Our target is subunit IIB of a PTS sugar transporter from Clostridia.

Target sequence: MKIITVCGMGLGTSLMMKMNIESVLKKLGKSAQIDNVDLGSIKGVDADLIIASKEMETRLNSLKCPKIFINNLIDQSELEQKLRDFFKN

Starting minibinder: SMSEEERDEMLFPIFIEMAKELREMGYSDEQIQKIIRKQYKIAIDLMGEYHPSEEELDRMAERMARRVMRALQ

This is the structural model for those sequences.
């Protein structure tokens, strides 16, 4: 399974997002390859899921890949709930 | 596997960048310290075979948060 993160912020917060996703996946008994991609490179990316901050939503809506948008990057409860919902289906 | 000191030296510059970015986003120094403590614990859990007690992990996380905040002064 391949997850792409899209973050318009700095390196530190991008790594924070990656670690938070890995932590939630571990809790859920799932594994994935997680790569960060710049918004300018997102066209043509092949992924099973895109996770991005909420402010990116309008820039990513045209992509057909499933997407999760996170309002509060430091709130692991939001991320966990949205990932649980994704894996239900 | 890495020693505790090697892990902390690898994590420190990452948390410096994170803290600077969070301060630019308007987070208080108290909020940033809480975030560092939480993120340190997550990082240690993900990195592997070293599993400190909760008490040890709290002390390690607090030490990292203090170290980062001192470096940002």
């Amino acid at each position: 399974m391949k997850i792409i993160t899209v973050c318009g912020m700095g390196l530190g917060t991008s790594l924070m997002m990656k670690m938070n996703i890995e932590s939630v996946l571990k809790k859920l008994g799932k594994s994935a390859q997680i790569d960060n991609v710049d918004l300018g490179s997102i066209k043509g990316v092949d992924a099973d899921l895109i996770i991005a901050s909420k402010e990116m939503e309008t820039r990513l809506n045209s992509l057909k890949c499933p997407k999760i948008f996170i309002n509060n990057l430091i709130d692991q409860s939001e991320l966990e709930q949205k990932l649980r919902d994704f894996f239900k289906n | 596997s890495m020693s505790e000191e090697e892990r902390d030296e690898m994590l420190f510059p990452i948390f410096i960048e994170m803290a600077k970015e969070l301060r630019e986003m308007g987070y208080s120094d108290e909020q940033i310290q809480k975030i560092i403590r939480k993120q340190y614990k997550i990082a240690i859990d993900l990195m592997g075979e070293y599993h400190p007690s909760e008490e040890e992990l709290d002390r390690m996380a607090e030490r990292m948060a203090r170290r980062v905040m001192r470096a940002l002064q």

All structures and binding outcomes here are computed, not measured.

We begin with two mutations in the binder, M18→I and Q31→E. M18, in helix 1, lies against the target's G12 and M16, while Q31, in helix 2, has no steady contact. Seemingly, the variant's predicted affinity is higher than the starting design's, so it becomes our template, the best design so far. I18 keeps the same partners and E31 finds none, so the contacts don't explain the gain.

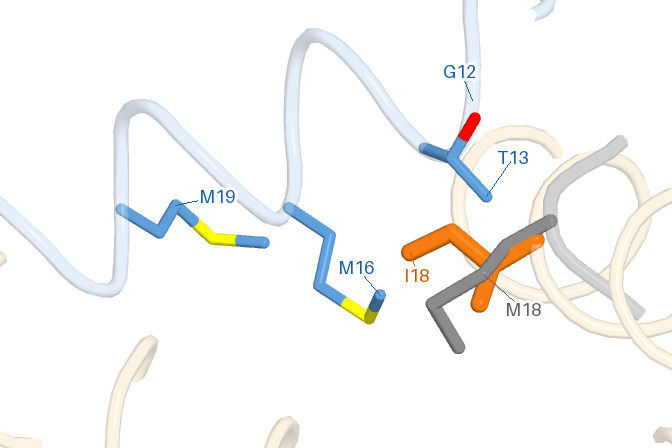
M18→I near target G12, T13, M16 and M19, with the old side chain gray, the new one orange and target residues blue. Each close-up shows one of several predicted models, with close polar atoms joined by dashes; only those that persist from model to model count as bonds in the text.

Next come I14→Y and I42→S. I14, in helix 1, touches the target's L15, and I42, in helix 2, its M19. Following these mutations, the modelled complex shows greatly impaired binding. Y14 reaches target L15 and M19, while S42 leaves M19 and hydrogen-bonds to target Q76. Losing hydrophobic cover at 42 may be costly, though the bulky tyrosine could also be responsible.

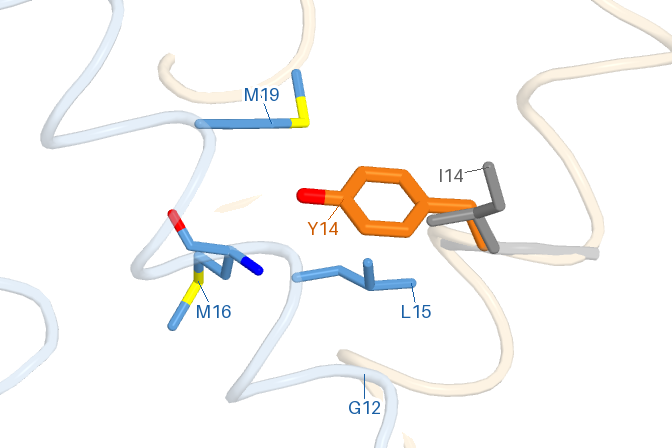
I14→Y beside target G12, L15, M16 and M19.

E49→V changes a loop residue with no steady target contact. Versus the template, this variant is predicted to be about an equally good binder. The valine makes no contact either, which probably explains the indifference. We keep the template.

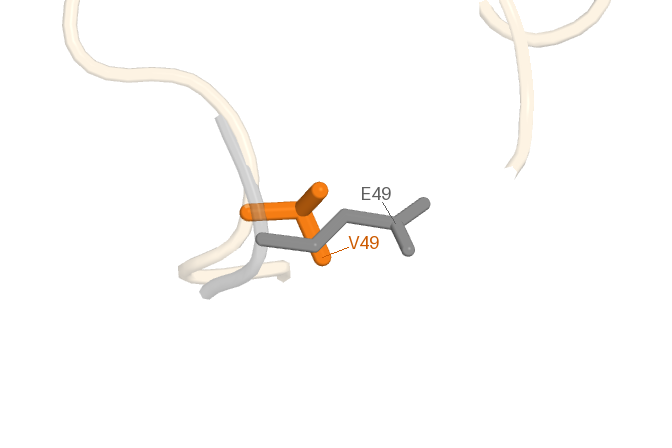
E49→V, with no target residue close enough to draw.

Now take I35→T, in helix 2, where the isoleucine rests on the target's I74. The computed affinity is higher, and this design becomes the template. T35 still touches I74, and helix 1 gains contacts: L22 with target T13 and I74, and M25 with target L73. Perhaps the smaller side chain lets its neighbors settle closer.

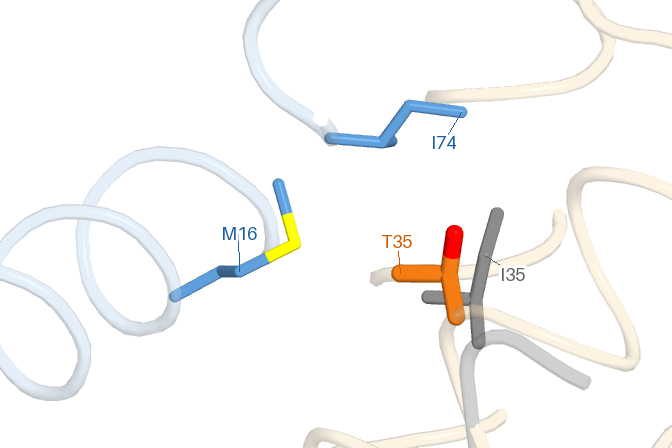
I35→T beside target M16 and I74.

The next design combines E5→K, I36→A and Q39→L. Only Q39, in helix 2, steadily engages the target, lying on M16 and hydrogen-bonding to N20. The modelled complex shows essentially unchanged binding, and the template stays. L39 keeps M16 but cannot make the hydrogen bond. E21, L22 and L46 of the binder each lose a contact too, at no evident net cost.

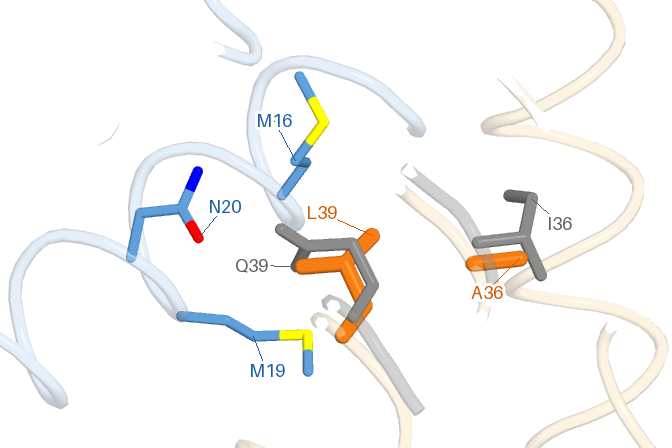
Q39→L and I36→A, with target M16, M19 and N20.

Consider E31→Q, T35→I and Q39→M. In the template, E31 and T35 both touch the target's I74, and Q39 meets its M16 and N20. This variant is predicted to be the weaker binder. M39 lies on target M16 and M19, and I35 keeps I74, but Q31 loses it. The binder's L22, M25 and Y27 also lose contacts around target residues 72 to 74. Undoing the helpful threonine is a plausible cause, though it isn't isolated here.

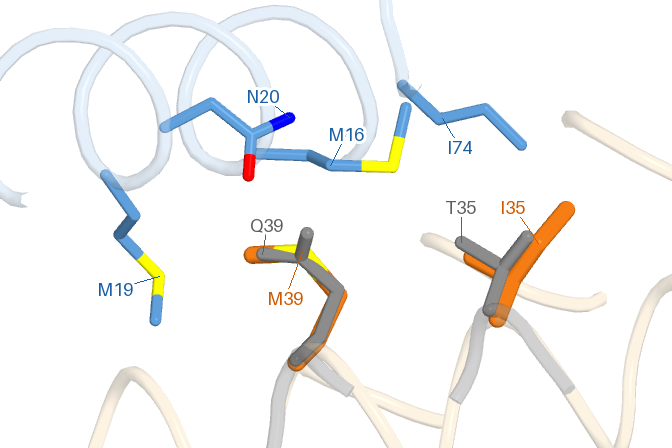
Q39→M and T35→I, with target M16, M19, N20 and I74.

Here is Q39→L alone, replacing the partner of target M16 and N20. Its predicted affinity appears about the same as the template's, which we retain. The leucine covers target M16 and M19, while the binder's L46 lets go of M19. The hydrogen bond to N20 seems dispensable, perhaps because hydrophobic contact compensates.

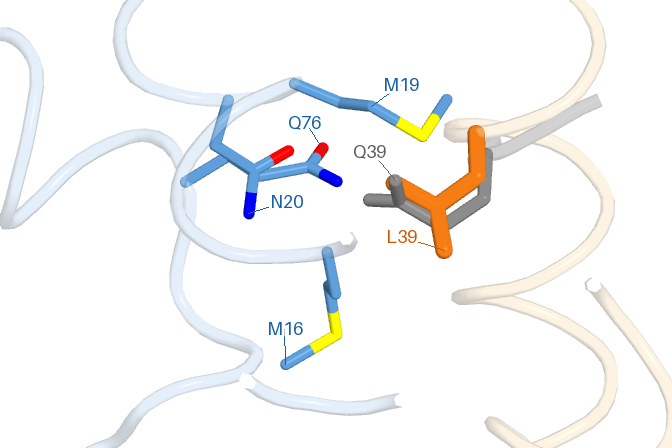
Q39→L among target M16, M19, N20 and Q76.

We turn to L22→K, E31→Q and Q39→N. L22 touches the target's T13 and I74, E31 its I74, and Q39 its M16 and N20. Following these mutations, predicted binding is severely impaired. The binder cannot be placed reliably, so there are no new contacts to read. Burying a lysine where leucine sat would be unfavorable, but that is only one suspect.

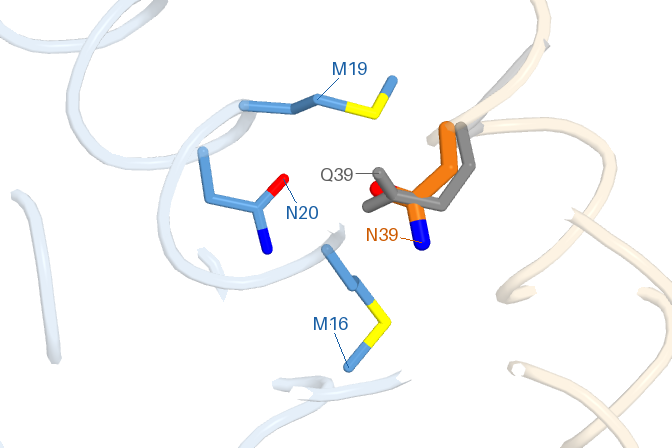
Q39→N, laid onto the earlier design's pose, with target M16, M19 and N20.

Next are I18→V, at the contact with target G12 and M16, and Q39→F, at the contact with target M16 and N20. Versus the template, this is expected to be a much weaker binder. V18 keeps both partners, and F39 touches target M16, M19 and N20, so the contacts alone don't explain it. Valine may underfill its space, or the ring may crowd the target's helix.

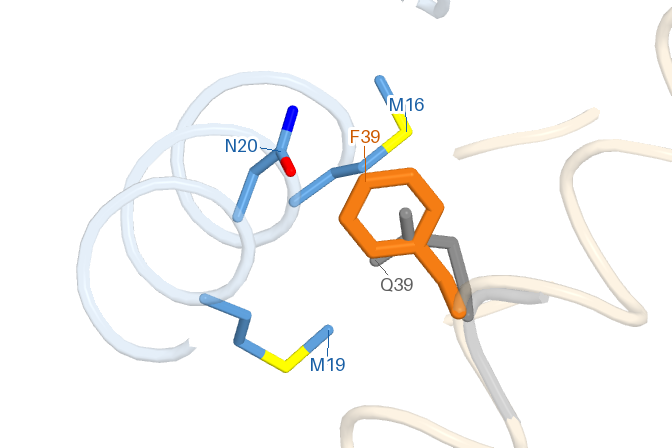
Q39→F against target M16, M19 and N20.

Now we have E17→L, E21→D and Y27→E. In helix 1, E17 grazes the target's G12, while E21 hydrogen-bonds to the backbone of target L11, G12 and T13 and to T13's side chain. Y27, in a loop, hydrogen-bonds to target N72 and the L73 backbone and rests on I74. The computed affinity is lower. L17 touches target L11, but D21 keeps only its bonds to the G12 and T13 backbone, and E27 only the I74 contact. Aspartate may be too short, and losing the tyrosine's bonds may add to the cost.

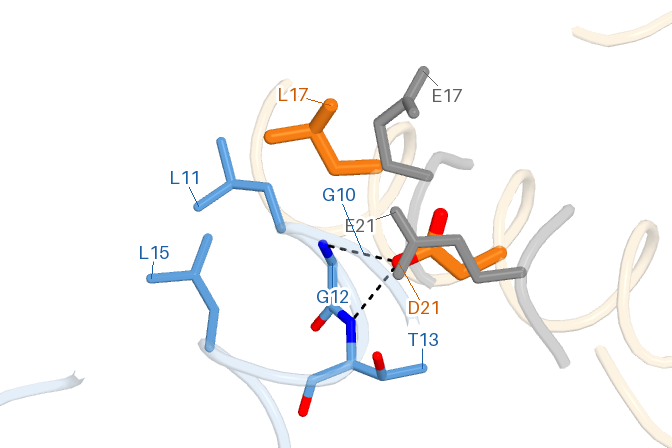
E21→D and E17→L, with target G10, L11, G12, T13 and L15.

E21→Q alters just that partner of target residues 10 to 13. The modelled complex shows impaired binding. Q21 keeps most of the hydrogen bonds but loses the one to the target's L11 backbone, and the binder's L22 leaves target T13. Glutamine has the same reach, so charge probably matters: backbone NH groups at the start of a helix are a natural seat for a carboxylate.

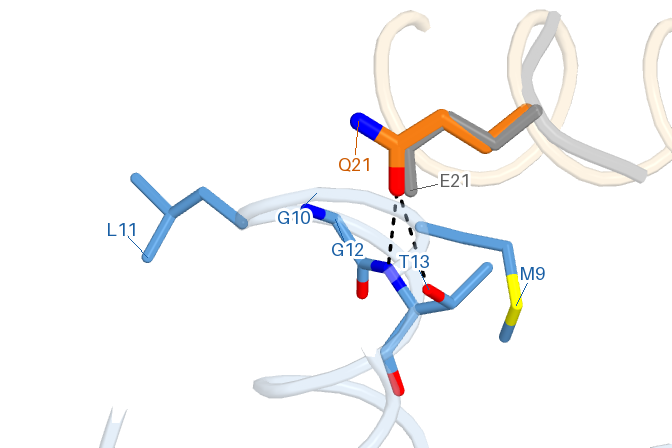
E21→Q beside target M9, G10, L11, G12 and T13.

Then come E21→K and Y27→W, replacing the hydrogen-bonding partners of target residues 11 to 13 and of N72 and L73. This variant is predicted to be by far the weaker binder. K21 touches only target M9, and W27 only I74. The binder's E17 now bonds to the target's L11 and G12 backbone, again suggesting a site that prefers an acid, though the tryptophan may share the blame.

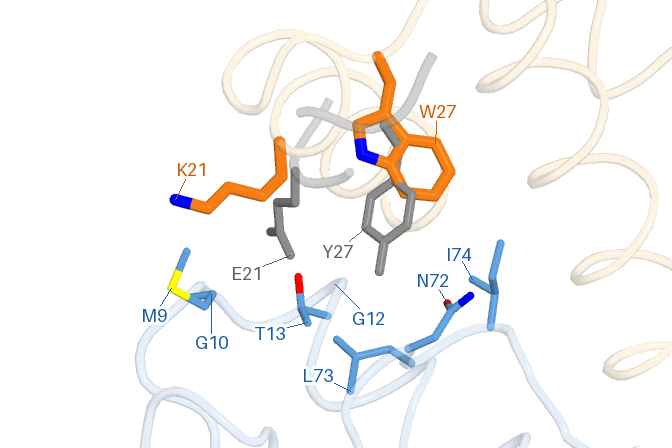
E21→K and Y27→W, with target M9, G10, G12, T13, N72, L73 and I74.

K20→R, Q33→E and R63→E fall one in each binder helix, none with a steady target contact. Seemingly, the computed affinity is about the same, and the template stands. The new residues stay off the interface, which likely explains it. The binder's K38 and Q39 pick up target Q76 without evident benefit.

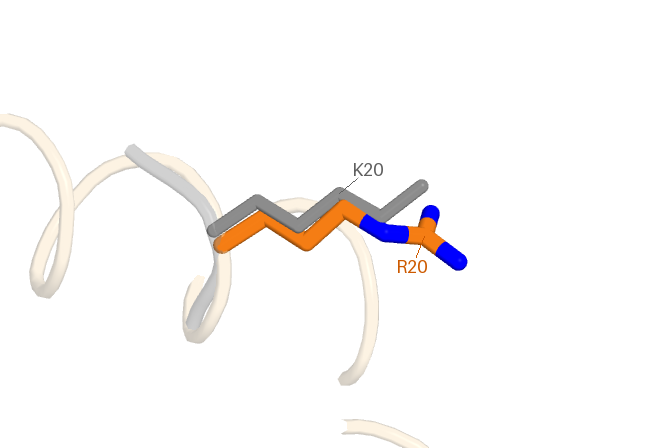
K20→R, with no target residue within drawing range.

We pair F15→L, at a helix 1 position with no steady contact, with Q39→L, at the contact with target M16 and N20. Predicted binding is essentially unchanged, so neither is kept. The binder's L15 stays clear of the target, and L39 again covers target M16 and M19. I14, L22 and L46 each lose a contact, so these may be individually expendable.

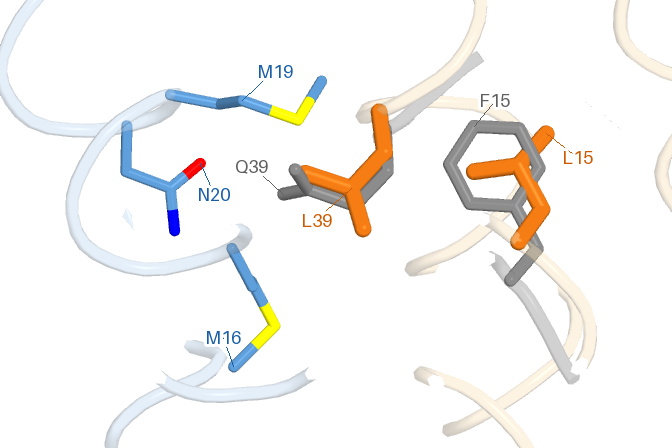
Q39→L and F15→L, with target M16, M19 and N20.

Take E21→R, I42→Q and L46→V. E21 holds the target's backbone at 11 to 13, I42 touches its M19 and S23, and L46, in helix 2, its M19 and E22. We expect a much weaker binder than the template. No trustworthy arrangement emerges. Reversing the charge at 21 while thinning the hydrophobic cover on target M19 may disrupt both ends of the interface.

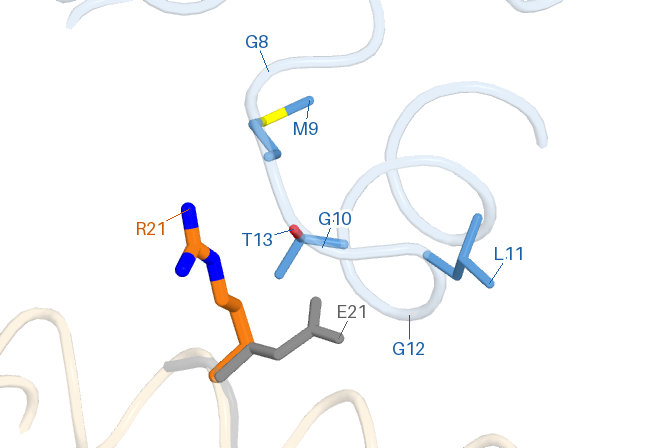
E21→R, laid onto the earlier design's pose, with target G8 through T13.

Now consider E21→Q, Q39→E and L46→A, whose original residues meet target 10 to 13, M16 and N20, and M19 and E22, respectively. The predicted affinity is far lower. Again the model cannot settle the binder's position. E21→Q alone did less harm, so a charge beside target M16, the shortened side chain at 46, or both probably contribute.

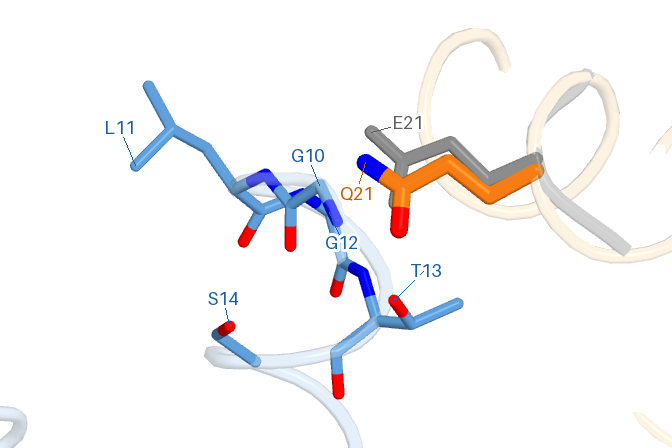
E21→Q, laid onto the earlier design's pose, with target G10 through S14.

Next are S3→T in the opening loop, P13→G in helix 1 and I36→A in helix 2, none at a steady target contact. The modelled complex shows improved binding, and this becomes the template. The new residues don't engage the target either, so contacts offer no explanation. Removing a proline might relax helix 1, but no mutation can be credited separately.

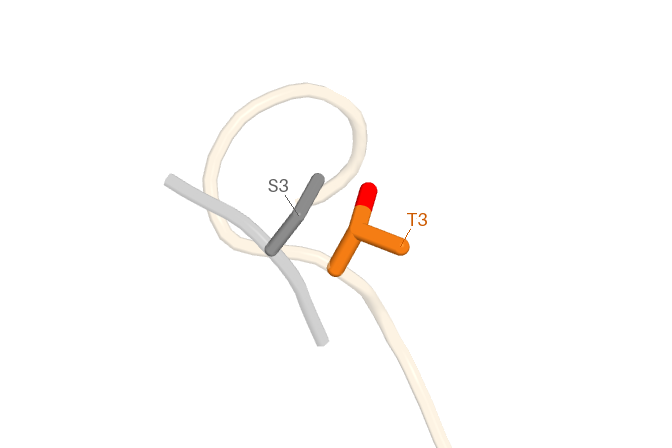
S3→T, with no target residue near enough to show.

We try E17→A, E31→R and K38→M. E17 brushes the target's G12, E31 touches its I74, and K38, in helix 2, now hydrogen-bonds to that I74's backbone. Versus the template, the variant is predicted to be the weaker binder. A17 and R31 keep their partners, but M38 only skims target I74 and Q76, and Y27 loses its bond to the target's L73 backbone. Those missing hydrogen bonds may account for the drop.

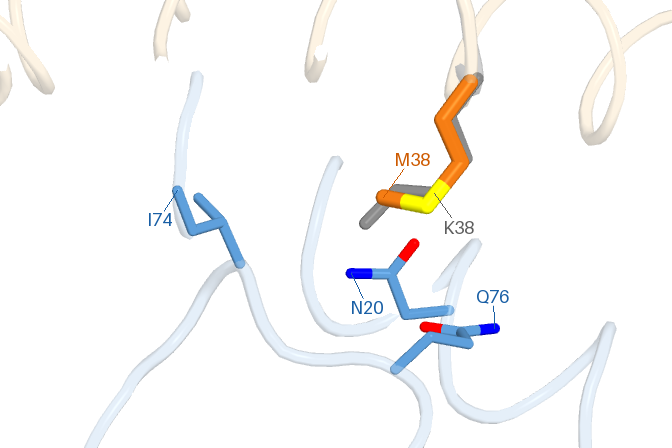
K38→M near target N20, I74 and Q76.

The best design therefore carries S3→T, P13→G, M18→I, Q31→E, I35→T and I36→A. It has a confidently modelled interface and is predicted to bind far better than the starting design.

Final sequence: SMTEEERDEMLFGIFIEIAKELREMGYSDEEIQKTARKQYKIAIDLMGEYHPSEEELDRMAERMARRVMRALQ

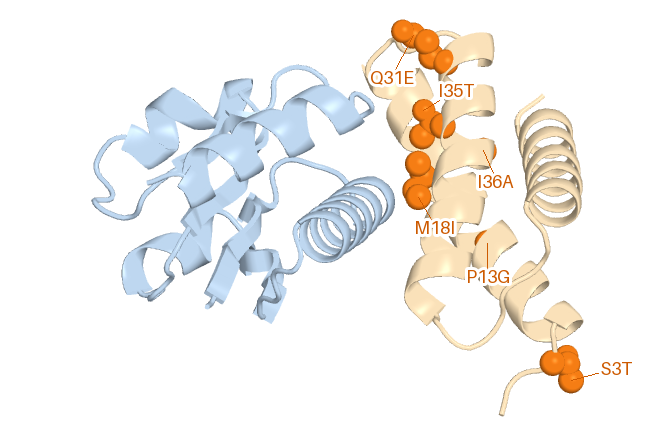
The final complex, target pale blue and binder pale orange, with side chains that differ from the start as orange spheres.

So what does this target want? Most clearly, the predictions favor glutamate at binder position 21, facing the target's backbone at L11, G12 and T13. Even glutamine falls short, and every design with aspartate, lysine or arginine there fares worse, albeit alongside other mutations.

Along the target's L15, M16 and M19, they favor medium-sized hydrophobic side chains: I14, I18, I42 and L46 in the binder. Position 39 accepts glutamine or leucine. Aromatics at 14 or 39, and smaller or polar residues at 42 and 46, appear only in much weaker predicted binders, so they are best avoided, though none was tested alone.

Around the target's N72, L73 and I74, the predictions favor threonine over isoleucine at binder position 35, with L22 and M25 supplying nonpolar contact, E31 alongside, and Y27 and K38 supplying hydrogen bonds. The binder's D45 forms a salt bridge with target K26, but its value is untested. Positions away from the interface are mostly tolerant, although changing them can still improve the prediction.